Researcher: The target is a DUF1508 domain-containing protein from Flavobacteriaceae, and the design is a 75-residue minibinder.

Target: MTKPYYEIKKTITNEYYFNLKTSEGEIILYGEVFKSLEECKQQIIFIKQYAYDYDYYHSKLTKDNKHYFYLYLNEDTLLGKSNTYNTEEAKELGIASVMLYATVATIKNFSEEEE

Starting binder: QKLIPSKYSAEDVIKLDKAGKFDELKEAARDFPQNGLASYKKLIVFLRKNGYGKNTPEKKRLMTIVINEARKFLQ

The two are predicted to dock like this:
């Protein structure tokens, strides 16, 4: 069976970012952009430490009333951002997916394969 | 592989937690009747709607147990 994973990629400006993907390949959490691979990996380590605690998930609405959430440790430490969802229920299932997958997901680094 | 689905409901999980029956709670979470990962996701959402997983350590205990049992399906 395919396991969930963090997909690390590089931007055209040589910065690093990750996406947390389910076993079916759905992206459930987007990381920020980092200047270095080590910063990107450190963010994944923090996510693995805190993702099981529902208190770090913060729900938001877009101007179009789509639902999304942030995962953050505190005001200064954003760990990740979700897709938008059409309903609150779909967003809550997305939170549950991150809570389940984040700590068991492996790291797959695609930033070096493009050389 | 699973012969008979668990007869525990989502409400049963909450009742066991409130009763302090920790060993039975782990069994209920392990044998939750809607097989597979989707069933655990729905249970997590149900628990959140009932105030678990936020505000206090006591309310986080149940969510932590359920998540730990659900992770076994990912291994």
């Amino acid at each position: 069976m395919t396991k969930p994973y963090y997909e690390i990629k590089k931007t055209i400006t040589n910065e690093y970012y990750f996406n947390l993907k389910t076993s079916e390949g759905e992206i459930i959490l987007y990381g920020e952009v980092f200047k270095s691979l080590e910063e990107c990996k450190q963010q994944i380590i923090f996510i693995k430490q805190y993702a099981y605690d529902y208190d770090y998930y913060h729900s938001k609405l877009t101007k179009d009333n789509k639902h999304y959430f942030y995962l953050y440790l505190n005001e200064d430490t954003l760990l990740g951002k979700s897709n938008t969802y059409n309903t609150e229920e779909a967003k809550e299932l997305g939170i549950a997916s991150v809570m389940l997958y984040a700590t068991v997901a492996t790291i797959k680094n695609f930033s070096e394969e493009e050389e | 592989q699973k012969l008979i689905p668990s007869k525990y409901s989502a409400e049963d999980v909450i009742k066991l937690d409130k009763a302090g029956k920790f060993d039975e709670l782990k069994e209920a979470a392990r044998d939750f009747p809607q097989n597979g990962l989707a069933s655990y996701k729905k249970l997590i959402v149900f628990l959140r709607k009932n105030g678990y997983g936020k505000n206090t350590p006591e309310k986080k205990r149940l969510m932590t147990i359920v998540i730990n049992e659900a992770r076994k399906f990912l291994q």

How does the binder sit?

Modeller: All structures and binding effects here are computed, not measured. On binder helix 3, L37 rests against target L100 and Y101, while K41, I44 and V45 cover target E92, L93, A96 and S97. Binder R48 pairs with target E92 and, like K54 in the following loop, meets target Y54. On helix 4, K60 pairs with target D53 and D55, I67 lies against target Y52 and M99, and L74 against target L100 and Y101.

Researcher: What does I67V do to the binder's packing against target Y52 and M99?

Modeller: The mutant is computed to be level with its parent, the best design so far, which stays. Valine keeps both contacts, so the missing methyl group seems dispensable.

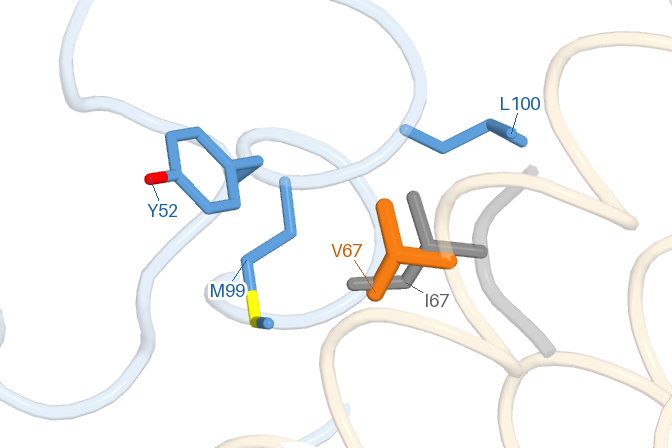
Binder I67V, with the old side chain gray, the new one orange, and target Y52, M99 and L100 blue. These views use one predicted model apiece and draw its polar contacts as dashes; the text follows the consensus of the predictions, so the two can differ.

Researcher: And K42M/I44L on helix 3? K42 grazes target L93, and I44 sits on target A96.

Modeller: The pair is expected neither to help nor to hurt, and is dropped. M42 finds no lasting contact, while L44 still covers target A96.

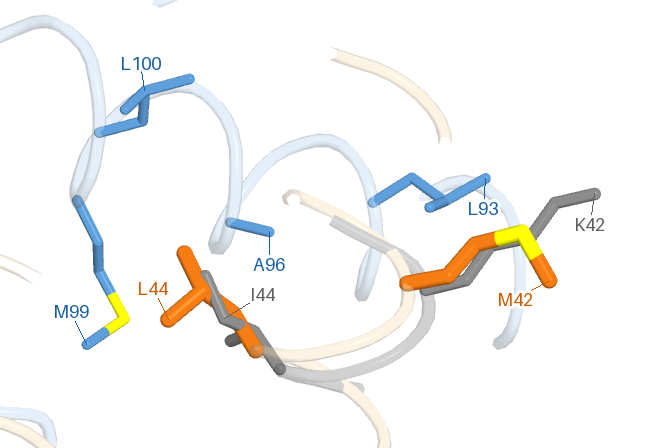
Binder K42M/I44L with target L93, A96, M99 and L100.

Researcher: L37W/I67F puts aromatics where L37 meets target L100 and Y101, and I67 meets target Y52 and M99. What happens?

Modeller: The calculation shows no real preference, so the parent stays. W37 keeps only target L100, and F67 trades target M99 for T103. The extra bulk seems just to redistribute the packing.

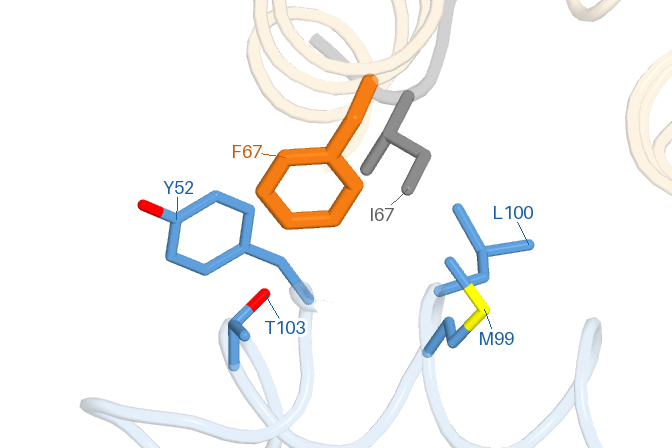
Binder I67F with target Y52, M99, L100 and T103.

Researcher: What about K54S, at the loop lysine lying against target Y54?

Modeller: It matches the parent in silico and is not kept. Serine only brushes target D55, but binder M63 and R71 settle against target M99 and V104 respectively, which may compensate.

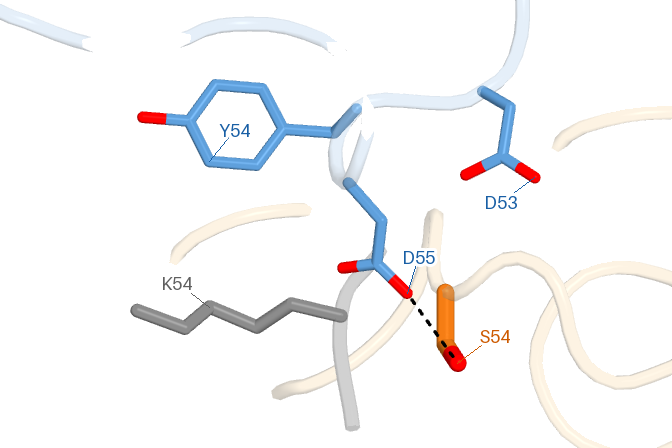
Binder K54S with target D53, Y54 and D55.

Researcher: K42Q removes a charge that just reaches target L93. Does that matter?

Modeller: It is computed to be neutral, leaving the parent in place. Glutamine touches that leucine as lightly as lysine does.

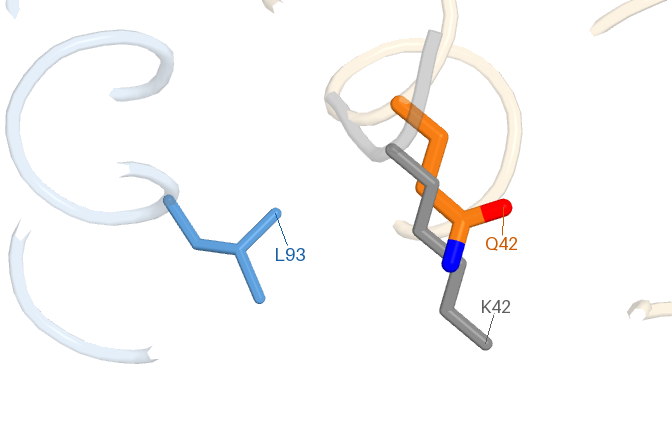
Binder K42Q beside target L93.

Researcher: R48E reverses a charge on helix 3, where arginine hydrogen-bonds to target Y54 and forms a salt bridge with target E92. How does it fare?

Modeller: It underperforms in silico and is dropped. No reliable bound arrangement emerges, so repulsion between the new glutamate and target E92 is only a plausible explanation.

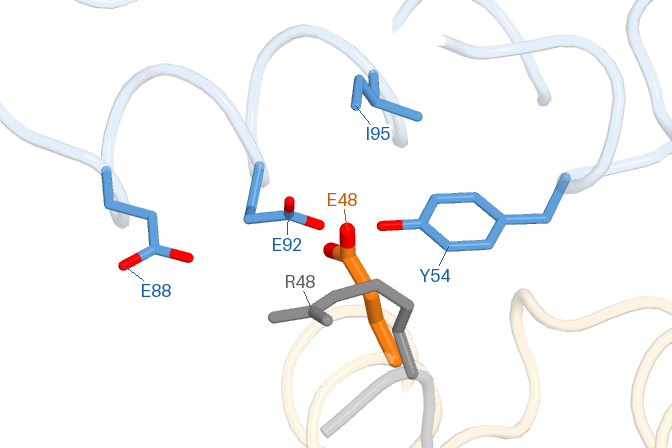
Binder R48E, overlaid on the parent's pose, with target Y54, E88, E92 and I95.

Researcher: And K41S? This lysine lies across target A96 and S97, hydrogen-bonding to the latter.

Modeller: The substitution is expected to hurt, so lysine stays. The mutant cannot be placed with confidence. Serine is probably too short to supply the same packing and hydrogen bond.

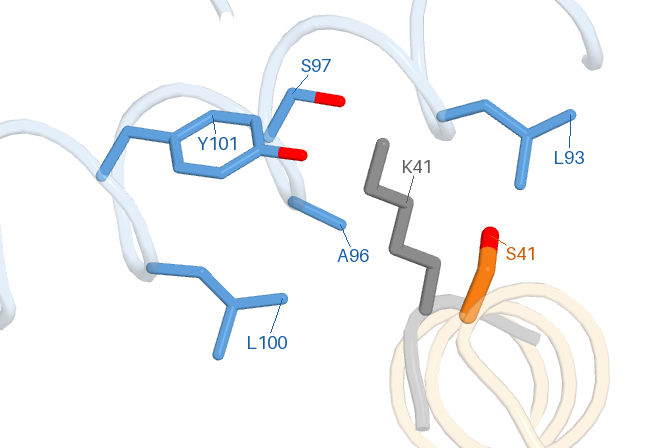
Binder K41S, overlaid on the parent's pose, with target L93, A96, S97, L100 and Y101.

Researcher: What does K42V do at that glancing contact with target L93?

Modeller: It is neither favored nor disfavored by the calculation, and is not kept. Valine makes no persistent contact. Binder L37 and L74 leave target L100, while R71 gains target V104. Position 42 looks peripheral, tolerating methionine, glutamine and valine.

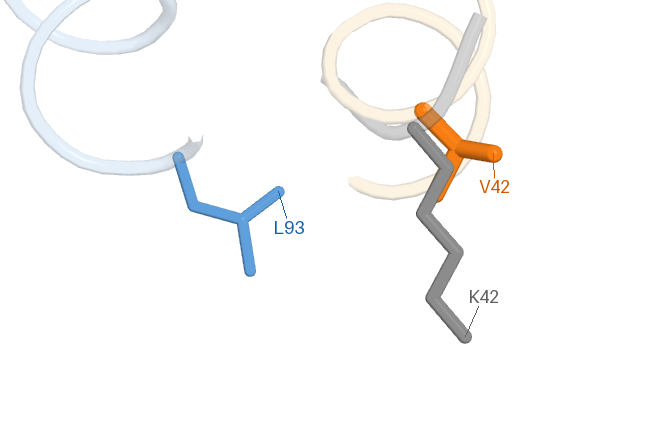
Binder K42V beside target L93.

Researcher: K41S/R71E changes the lysine on target A96 and S97, along with a helix 4 arginine that skims target Y52, L100, T103 and V104. What follows?

Modeller: The pair is computed to be unfavorable and is dropped. Its placement is uncertain, and since K41S underperforms alone, the effect of R71E remains unknown.

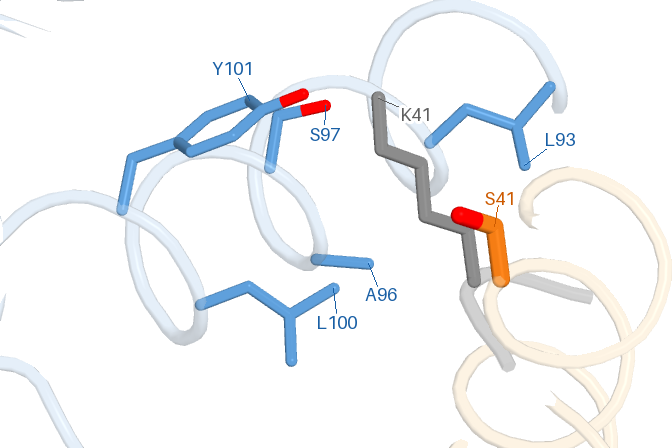
Binder K41S from this pair, overlaid on the parent's pose, with target L93, A96, S97, L100 and Y101.

Researcher: How about T64L on helix 4, where threonine hardly reaches target Y52?

Modeller: This mutant outperforms in silico and becomes the parent. Leucine packs against target Y52, probably because a longer, nonpolar side chain suits the aromatic ring. Binder G53 gains a backbone-to-backbone hydrogen bond with target Y54, and M63 and R71 engage target M99 and V104, although L37 loses target L100.

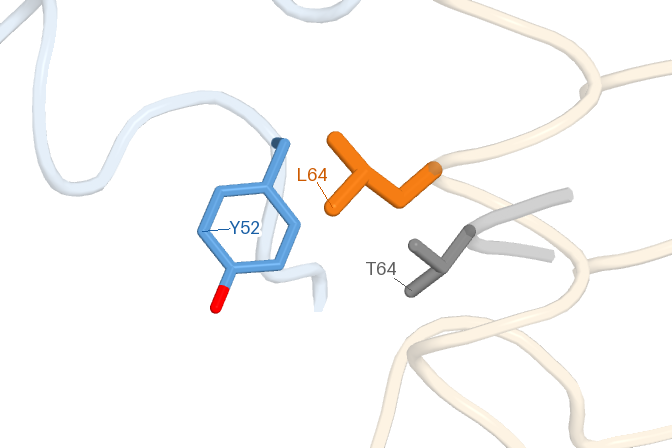
Binder T64L beside target Y52.

Researcher: And R48L/L62A? R48 lies against target Y54 and pairs with target E92, while L62 on helix 4 has no regular target contact.

Modeller: The pair is favored by the calculation, and both carry forward. L48 gives up the salt bridge but packs against target Y54 and M99. A62 stays off the interface, and binder K41 loses its contacts with target Y101. Position 48 may prefer nonpolar packing, which would also fit the glutamate result, but neither substitution is isolated here.

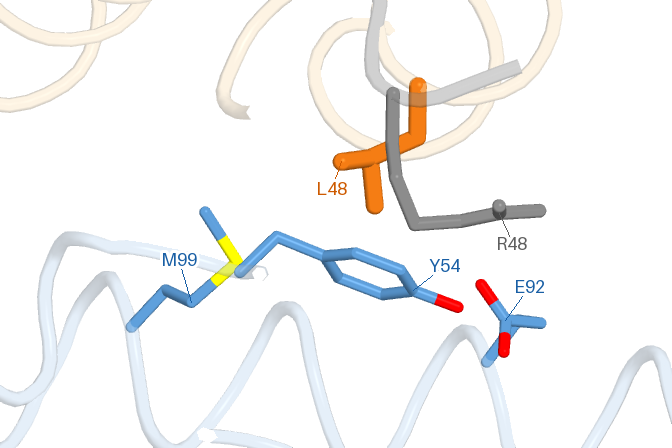
Binder R48L with target Y54, E92 and M99.

Researcher: I67L moves a branch in the side chain touching target Y52 and M99. What is the effect?

Modeller: It is expected to help and joins the parent. Leucine keeps both contacts and adds target L100, while binder K41 regains its packing and hydrogen bond with target Y101. Shape seems to count more than size, since neither valine nor phenylalanine makes this set of contacts, albeit in an earlier parent.

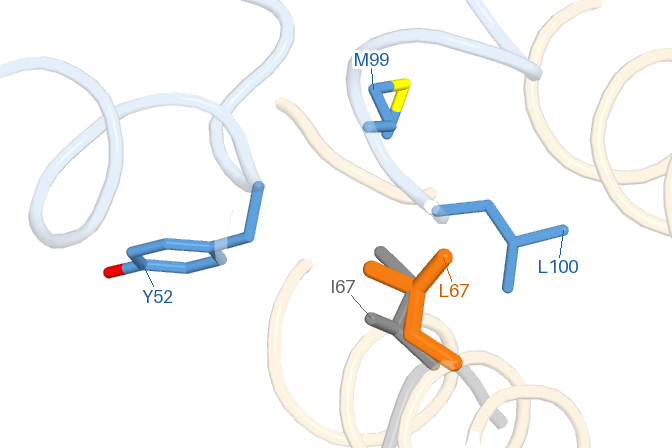
Binder I67L with target Y52, M99 and L100.

Researcher: What about V45K/R71A? V45 rests on target E92 and L93. R71 now hydrogen-bonds to target T103 and the backbone of target M99 and L100, and lies against target T103 and V104.

Modeller: The mutant underperforms by a wide margin in silico and is dropped. K45 adds a salt bridge with target E89, but A71 merely grazes target V104, and binder K41 and G53 lose their hydrogen bonds. Removing arginine's bonds near the end of the target helix is a likely cost, though V45K may contribute.

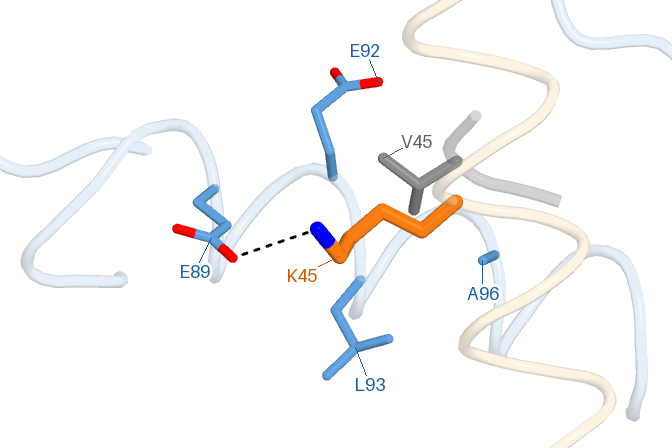
Binder V45K with target E89, E92, L93 and A96.

Researcher: K60Y/A70L alters helix 4, where K60 forms salt bridges with target D53 and D55, and A70 brushes target L100. How does it compare?

Modeller: It is strongly disfavored by the calculation, so the parent stays. No dependable pose results. Tyrosine cannot replace the positive charge beside the aspartates, and leucine might crowd the interface. Either could be responsible.

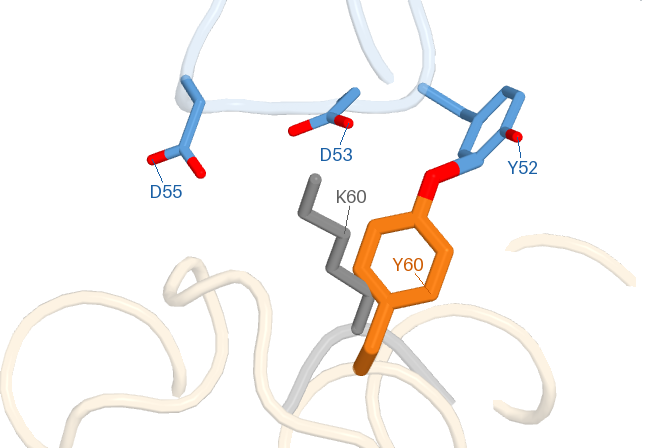
Binder K60Y with target Y52, D53 and D55.

Researcher: And L37P/Y40S on helix 3? By now L37 only skims target L100 and Y101, and Y40 has no consistent contact.

Modeller: Together they are computed to be favorable, and both are kept. P37 lightly touches target Y101, and S40 target L100. Binder I44 gains target M99, while K41 gains target A96 and loses target Y101. Smaller side chains may let the helix settle differently, but their own faint contacts do not explain the gain.

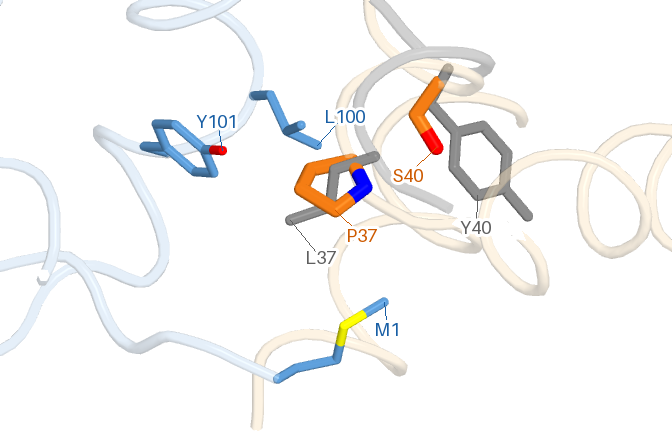
Binder L37P/Y40S with target M1, L100 and Y101.

Researcher: V45P/R71A replaces the valine on target E92 and L93, and the arginine bonded to target M99, L100 and T103. What is predicted?

Modeller: The pair is expected to hurt greatly and is dropped. P45 shifts to target A96, and A71 keeps only target V104. Binder Q75 gains a backbone hydrogen bond to target K3, but G53 loses its bond to target Y54 and L67 leaves target L100. Both mutants containing R71A fall far behind, which points to the arginine, yet both also alter V45, and proline may distort helix 3.

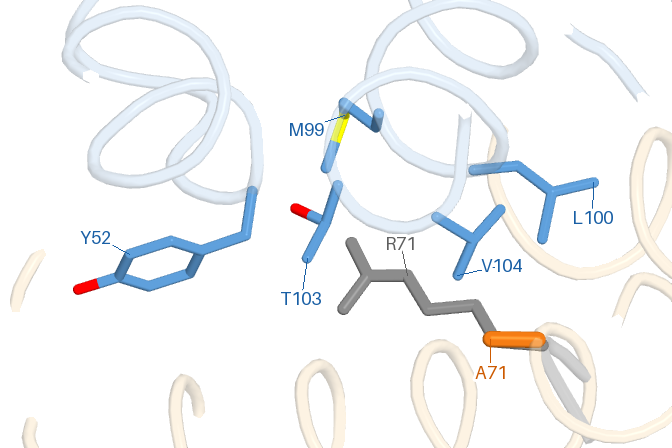
Binder R71A with target Y52, M99, L100, T103 and V104.

Researcher: What does I44L do alone, with I44 against target A96 and M99?

Modeller: The calculation disfavors it, so isoleucine stays. L44 keeps target A96, but both it and binder L48 lose target M99. In the starting design I44 has no such contact to lose, which may be why K42M/I44L is neutral there.

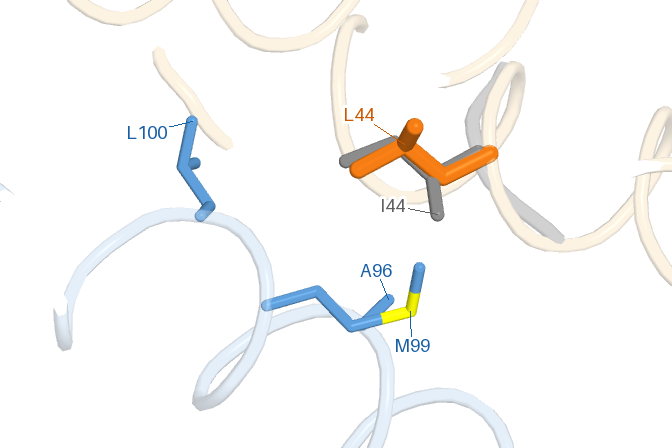
Binder I44L with target A96, M99 and L100.

Researcher: And G53F, at the loop glycine whose backbone hydrogen-bonds to that of target Y54?

Modeller: It is computed to be highly unfavorable and is not kept. Phenylalanine packs against target Y54, and binder K41 regains target Y101, but the backbone bond disappears. Glycine probably allows a loop shape that a bulky residue cannot easily adopt.

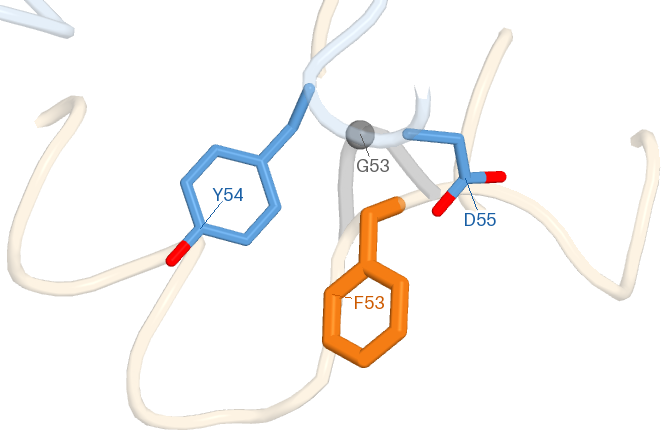
Binder G53F with target Y54 and D55.

Researcher: Which design comes out best overall?

Modeller: The one carrying L37P/Y40S/R48L/L62A/T64L/I67L. It far outperforms the starting design in silico, and its interface is predicted with confidence.

Its sequence: QKLIPSKYSAEDVIKLDKAGKFDELKEAARDFPQNGPASSKKLIVFLLKNGYGKNTPEKKRAMLIVLNEARKFLQ

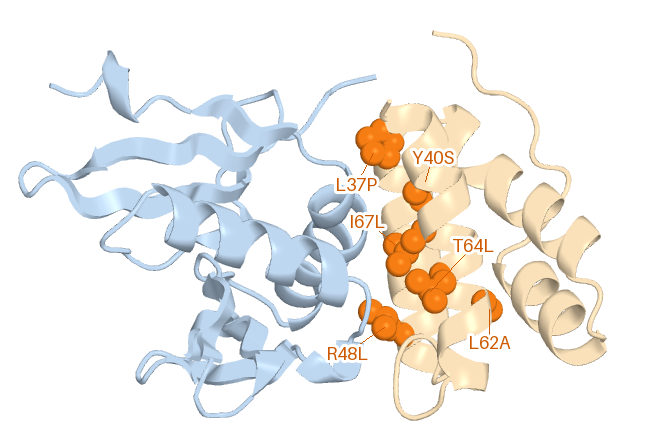
The whole final complex, with the target pale blue, the binder pale orange, and side chains that differ from the start as orange spheres.

Researcher: What does this target want from a binder?

Modeller: The predictions favor well-fitted aliphatic side chains over the target's Y52, Y54, A96, M99 and L100. Binder leucines at 64 and 67 have the clearest support, each being favored as a single substitution. Isoleucine suits position 44, leucine at 48 is favored together with L62A, and V45, M63 and L74 complete the packing. At the edge, smaller residues at 37 and 40 are favored as a pair, while position 42 is tolerant.

Around that core, the predictions favor keeping the polar contacts: binder K41 bonded to target S97, and G53 paired with the backbone of target Y54. Binder K60 beside target D53 and D55, and R71 bonded to target M99, L100 and T103, also look worth keeping, though that evidence comes from double mutants. The calculations argue against an acidic residue at 48, a short side chain at 41, bulk at 53, and replacing V45 and R71 together.